Side-chain swaps in a minibinder against a PucR C-terminal helix-turn-helix domain-containing protein

Target, from Limosilactobacillus fermentum: MDPDRIHYYCEKVLGNLAFPSEPAMQDLRKTLRCYPSYNCEITKTATVLFLHRNTIKYRIKQCEKILGKTIKDPQTSLNIRLTLELSADENQADLLE

Starting binder, 63 residues: SSDEELVEKINKAIKAFVKILKAIAKESKGADEDEVEDLLNKLSNDFVKKLVELVKEEVKANQ

The predicted pose of the binder on its target:
Amino acid sequence: MDPDRIHYYCEKVLGNLAFPSEPAMQDLRKTLRCYPSYNCEITKTATVLFLHRNTIKYRIKQCEKILGKTIKDPQTSLNIRLTLELSADENQADLLE
Amino acid sequence: SSDEELVEKINKAIKAFVKILKAIAKESKGADEDEVEDLLNKLSNDFVKKLVELVKEEVKANQ
């Protein structure tokens, strides 16, 4: 397999969220793995992650700043979901869940 | 490049699928909103799973 092609696509979509090394960025990625799967609903995401709604709201705002796109946009949401799955093997935090 | 070609194929597939989702949502006017949401989520989950497999197979086949 050529990981450079998958890596290129993941970085194009997720930017710094593709392969984060810092815990704060890993937390953003974790929220991003959840939010689109729950129809971009803050309350459902907060419940699943055992966090306050305000924390999720803040994290989504930071994700959108990094991505430069609105996560609720269906094209964006599907690209995010796809790239998070494609990059999961290289993100040990994803595997520990 | 082949990296850009992969990205374009993925974006075309997603764009086409989004049109289908929008059409289903529009034509489901009057149906139970929670049931339509569940259907759209299931379709999106299945689509993503399938597309992950196709992308991985295409990359592997080009080795």

The site was largely helical. The target's Leu78, Leu82 and Leu86 formed a nonpolar strip along one helix, while its N-terminal helix presented Arg5, Ile6, Tyr8, Tyr9 and Lys12. Gln75, Asn79 and Arg81 of the target added polar groups, as did its loop residues Asn39 and Glu41. The binder lay across this surface with two helices.

All structures were predicted, and every change in binding was a model's estimate from them, not a measurement. Each variant was built on and compared with the template, meaning the best design so far, which at first was the starting binder.

(1) S2M+D3S+S44L. The binder's Ser2 had made a backbone hydrogen bond to target Arg5, Asp3 had formed a salt bridge with that arginine and rested on target Tyr8, and Ser44 had grazed target Leu78 and Arg81. Predicted affinity fell sharply. The model could not place the variant reliably, so there were no new contacts to inspect, and the loss could not be assigned to one swap.

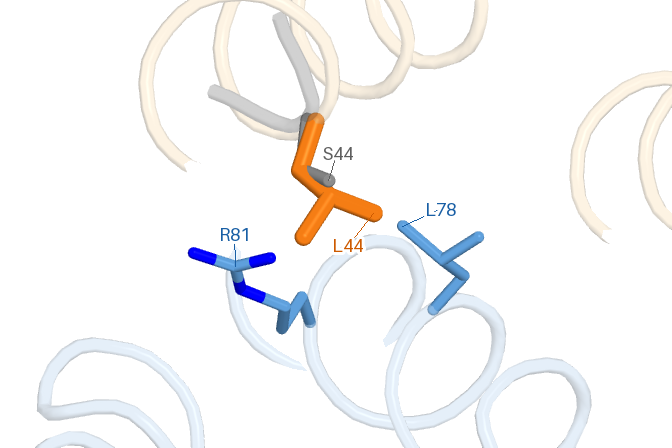
S44L laid onto the template's pose, with the old side chain in gray, the new one in orange and target Leu78 and Arg81 in blue. Each close-up shows one of several predicted models, with close polar atoms joined by dashes; only those that persist from model to model count as bonds in the text.

(2) I10D+F17L+N62Q. In the binder's first helix, Ile10 had lain against target Tyr9 and Phe17 against target Leu78; in the second, Asn62 had only brushed target Arg5. By the model, this variant was far less likely to bind. No dependable complex emerged. Aspartate at position 10 was a plausible cause, since burying a carboxylate strips away its water, but that swap was not tested alone.

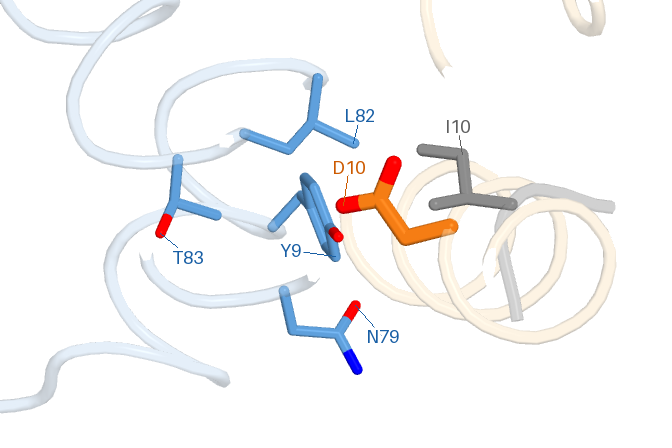
I10D overlaid on the template's pose, with target Tyr9, Asn79, Leu82 and Thr83.

(3) I14N+F17I+Q63W. Binder Ile14 had nestled among target Gln75, Leu78 and Asn79, and binder Phe17 had shared that leucine. The terminal Gln63 had touched target Met1 and hydrogen-bonded to its backbone. Predicted affinity fell, and the binding geometry became uncertain. A polar amide at position 14 and a smaller side chain at 17 may have left target Leu78 poorly covered.

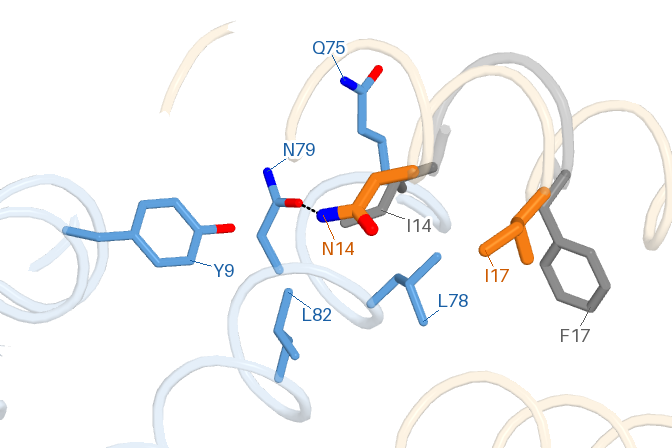
I14N+F17I with target Tyr9, Gln75, Leu78, Asn79 and Leu82.

(4) V59M. Near the end of the binder's second helix, Val59 had fitted against target Met1, Asp2 and Ile6. The swap lowered predicted affinity and left no trustworthy pose. Because methionine is also nonpolar, the likelier problem was shape, with a long, flexible chain replacing a compact one.

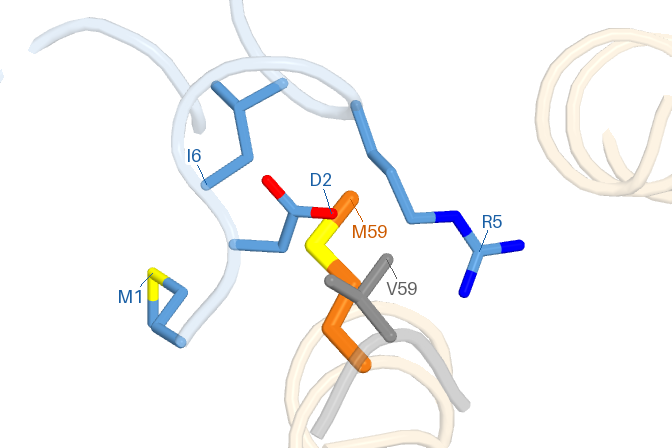
V59M beside target Met1, Asp2, Arg5 and Ile6.

(5) E4Q+I14V+V52F. The binder's Glu4 had made marginal contact with target Tyr8, Ile14 had met target Gln75, Leu78 and Asn79, and Val52 had sat on target Leu82 and Glu85. A large fall in predicted affinity followed, with no reliable placement. Trimming one contact residue while enlarging another could have kept both helices from seating together, although the effects were not separated.

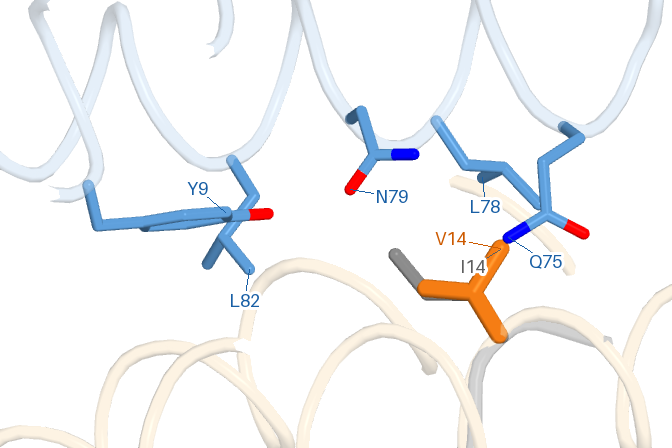
I14V superimposed on the template's pose, among target Tyr9, Gln75, Leu78, Asn79 and Leu82.

(6) F47Q. Phe47, in the binder's second helix, had scarcely reached target Leu78. The model rated the variant less likely to bind and gave it no firm position. So light a contact did not explain the loss; the ring may instead have helped hold the binder's own helices together, a role poorly suited to glutamine.

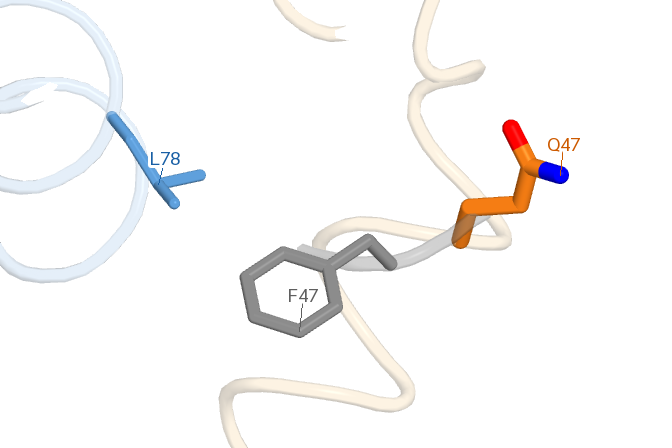
F47Q near target Leu78.

(7) S2Y+I14F+N41Y. Aromatic residues replaced binder Ser2, whose backbone had bonded to target Arg5; Ile14, which had contacted target Gln75, Leu78 and Asn79; and Asn41, which had skimmed target Asn39. Predicted affinity dropped steeply, and the complex could not be modelled with confidence. A rigid ring may have been too bulky at position 14, though either tyrosine could also have contributed.

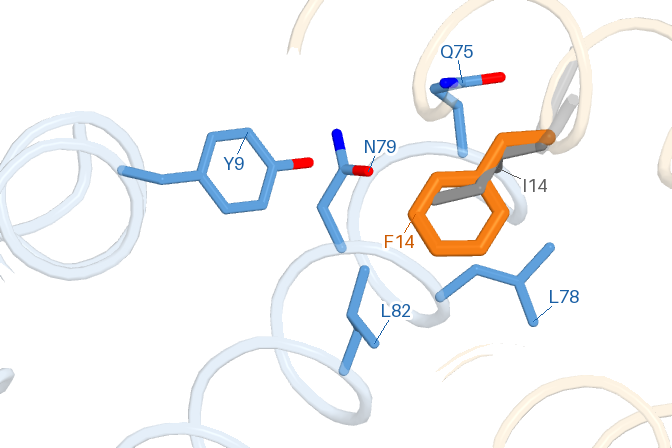
I14F with target Tyr9, Gln75, Leu78, Asn79 and Leu82.

(8) N11W+L51M+V59N. On the binder, Asn11 had lightly touched target Gln75 and Asn79, Leu51 had leaned on target Leu82, and Val59 had met target Met1, Asp2 and Ile6. Binding became less likely, by the model, and the new contacts were unresolved. As in variant 4, losing the compact valine may have mattered, but the bulky tryptophan was another candidate.

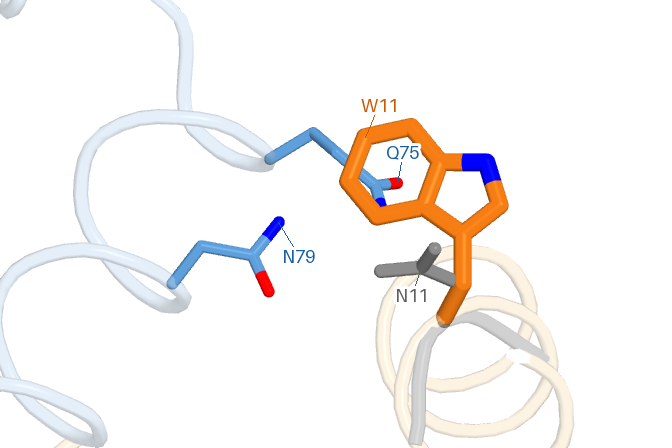
N11W laid onto the template's pose, next to target Gln75 and Asn79.

(9) V7A. Val7 of the binder's first helix had been tucked among target Tyr8, Tyr9 and Lys12. With alanine there, predicted affinity fell and no convincing pose remained. The shorter side chain probably left the space between the tyrosine rings and the lysine's aliphatic stem underfilled.

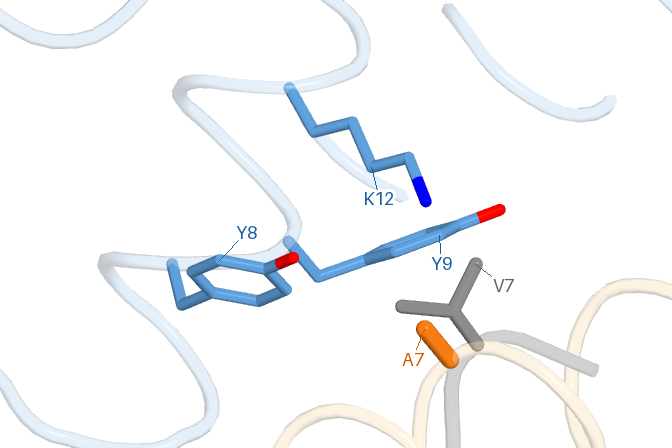
V7A among target Tyr8, Tyr9 and Lys12.

(10) V52W. Binder Val52 had pressed against target Leu82 and Glu85. The variant was less likely to bind, according to the model, which could not settle its orientation. An indole was probably too large where the helices approached closely, a reading consistent with the phenylalanine in variant 5.

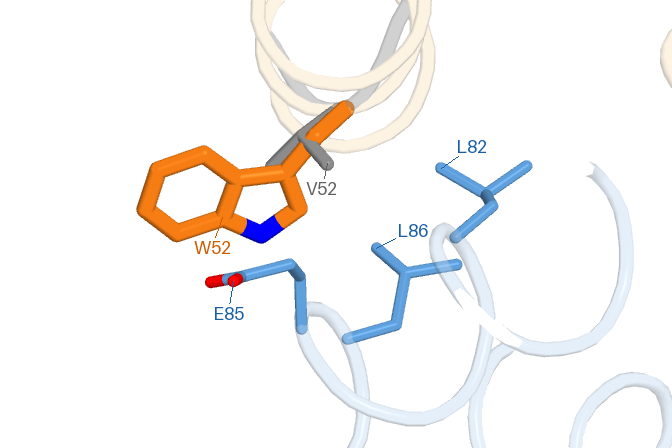
V52W facing target Leu82, Glu85 and Leu86.

(11) Q63E. The binder's last residue, Gln63, had rested on target Met1 and hydrogen-bonded to its backbone. Predicted affinity was essentially unchanged, and the swap was not kept. Glu63 touched target Met1 and Asp2 and bonded to the backbone of each. Such added contacts may have been worth little between chain ends, which tend to be mobile and well solvated.

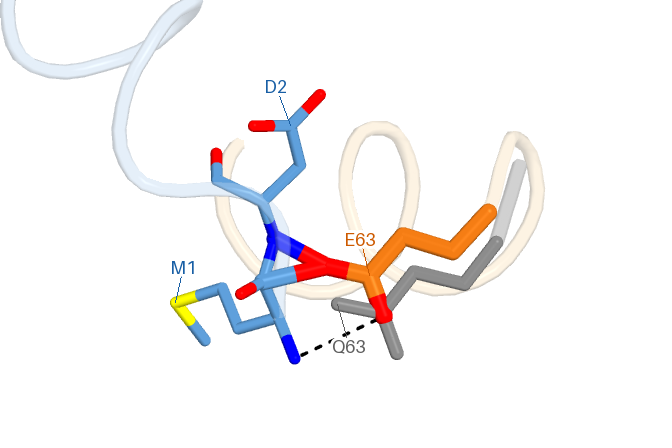
Q63E beside target Met1 and Asp2.

(12) E4W+V52W+V59F. Binder Glu4 had grazed target Tyr8, Val52 had contacted target Leu82 and Glu85, and Val59 had lain on target Met1, Asp2 and Ile6. Together the swaps cut predicted affinity severely, leaving no credible complex. Enlarging either valine had already been unfavorable alone, so crowding along the second helix was a reasonable explanation.

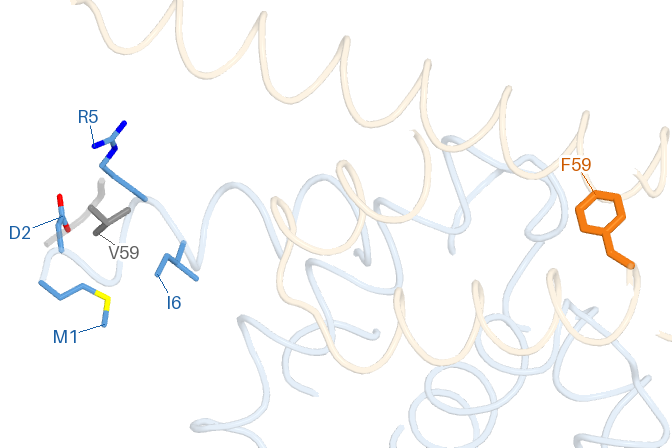
V59F overlaid on the template's pose, with target Met1, Asp2, Arg5 and Ile6.

(13) D3S+N45E+L51M. The binder's Asp3 had paired with target Arg5 and touched target Tyr8, Asn45 had hydrogen-bonded to target Arg81, and Leu51 had rested on target Leu82. Predicted affinity rose sharply, and all three swaps entered the template. Ser3 kept the tyrosine contact without the salt bridge, Glu45 only just reached target Arg81, and Met51 stayed on target Leu82. Elsewhere, binder Asn11 gained a hydrogen bond to target Gln75. These contacts did not readily explain so large a rise. Methionine may have adapted better to the leucine, and glutamate may have stabilized the helix or attracted the arginine from a distance. D3S and L51M had each appeared in a poorer variant, and no swap could be credited alone.

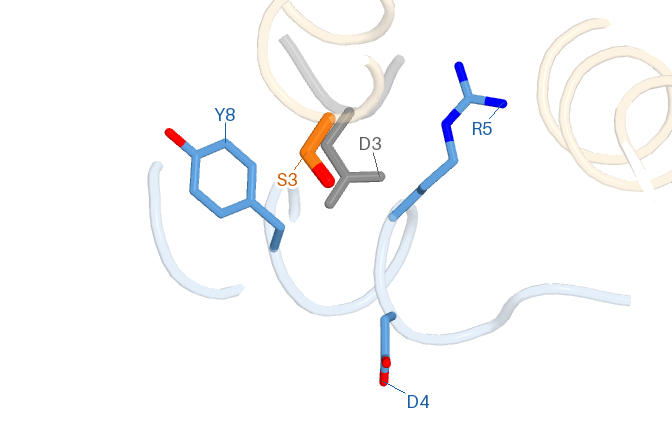
D3S with target Asp4, Arg5 and Tyr8.

(14) S3L+L6M+K15Y. In the template's first helix, Ser3 had touched target Tyr8, Leu6 had lain along target Arg5, and Lys15 had brushed target Gln75. The model judged this variant much less likely to bind. Leu3 reached target Arg5 as well as Tyr8, Met6 stayed on the arginine, and Tyr15 remained peripheral. However, binder Glu4 lost its packing against target Tyr8, and binder Asn11 its hydrogen bond to target Gln75. The new side chains may have nudged the helix, although the contacts alone did not account for the size of the fall.

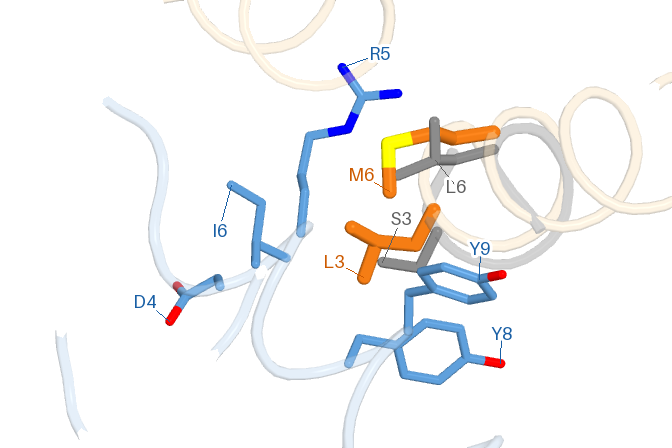
S3L+L6M with target Asp4, Arg5, Ile6, Tyr8 and Tyr9.

(15) K15G+F17A+K56G. Binder Lys15 had been at the fringe of target Gln75, Phe17 had covered target Leu78, and Lys56 had lain against target Leu86. Predicted affinity fell a long way, and no reliable pose was found. The swaps probably removed packing at both ends of the leucine strip, and the glycines may also have loosened both helices.

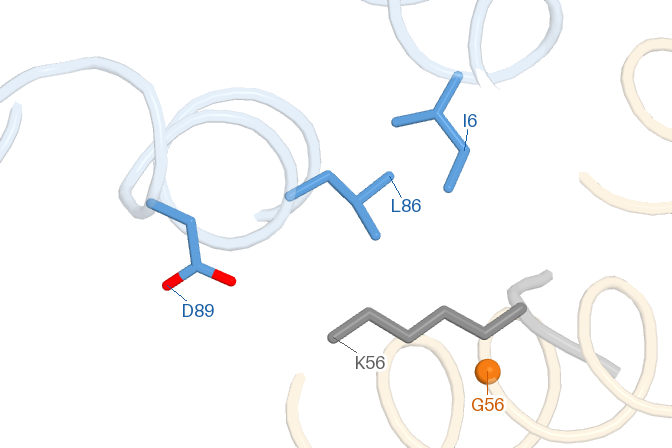
K56G near target Ile6, Leu86 and Asp89.

(16) L6Q. The binder's Leu6 had packed alongside target Arg5. This single swap made binding far less likely, by the model, and the interface could no longer be defined. Arginine has a nonpolar stem beneath its charged tip, and leucine probably covered it better than a polar amide could. An effect on the binder's own fold was also possible.

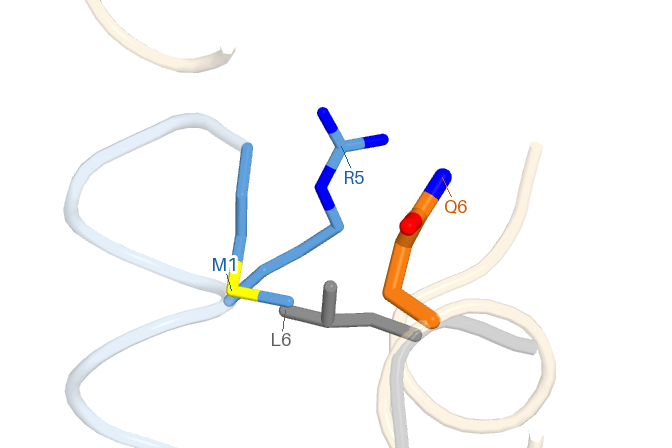
L6Q beside target Met1 and Arg5.

(17) E37K. Glu37, in the binder's second helix, had hydrogen-bonded to target Asn39 and lain close to target Glu41, which carries the same charge. Predicted affinity rose, and the variant became the template. Lys37 formed a salt bridge with target Glu41 in place of the hydrogen bond, while the distant binder Gln63 ceased to pack against target Met1. Turning a repulsion into an attraction most likely outweighed those losses.

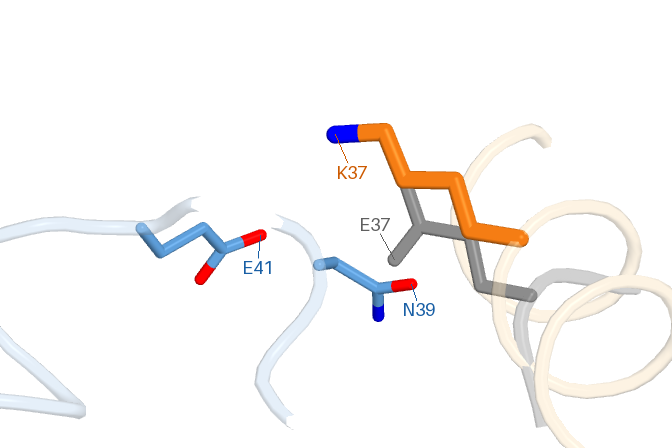
E37K facing target Asn39 and Glu41.

(18) N11S. Binder Asn11 had hydrogen-bonded to target Gln75 and Asn79, with a backbone bond to the glutamine as well. Predicted affinity held about level, and the template was retained. Ser11 made only glancing contact with target Gln75, but binder Lys15 and Val18 settled against that residue, and binder Val52 drew away from target Leu82. Either the new packing compensated, or the hydrogen bonds had offered little advantage over bonds to water.

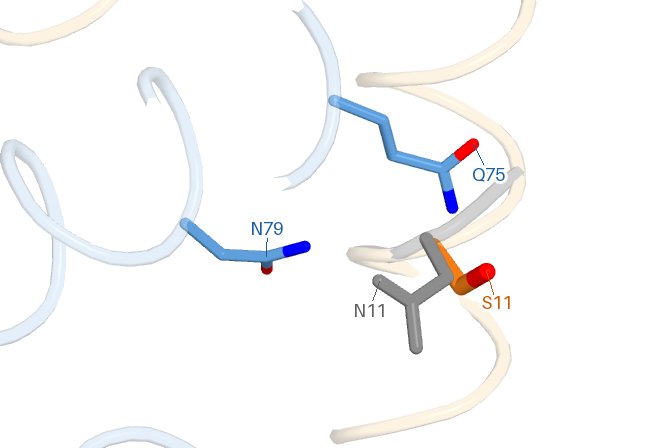
N11S next to target Gln75 and Asn79.

The best design was variant 17, which carried D3S+E37K+N45E+L51M. Its predicted affinity was far above that of the starting binder, and its interface was modelled with confidence.

Final binder: SSSEELVEKINKAIKAFVKILKAIAKESKGADEDEVKDLLNKLSEDFVKKMVELVKEEVKANQ

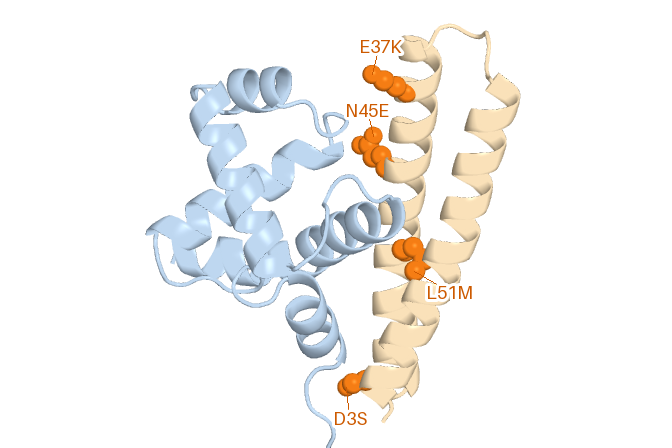
The final complex, with the target in pale blue, the binder in pale orange and the side chains that differ from the start as orange spheres.

Overall, the predictions favored closely fitted nonpolar side chains on both binder helices. Single swaps gave the clearest evidence: for leucine at position 6 against target Arg5, and for valine at 7 among target Tyr8, Tyr9 and Lys12, at 52 on the leucine strip, and at 59 against target Ile6. Binder Phe47 was also preferred to glutamine, perhaps for structural reasons. The binder's Ile10, Ile14, Phe17 and Lys56 appeared useful but were changed only in combinations, and its Val18, Val48 and Val55 made contacts that went untested.

Around this core, the predictions favored a positive charge at binder position 37, opposite target Glu41, and Ser3, Glu45 and Met51 as a set. Modest polar swaps at binder positions 11 and 63 made little difference. The changes to avoid, by the model, were polar residues in place of the nonpolar contacts, a smaller side chain at position 7, larger ones at 52 or 59 and, less certainly, glycine within the helices.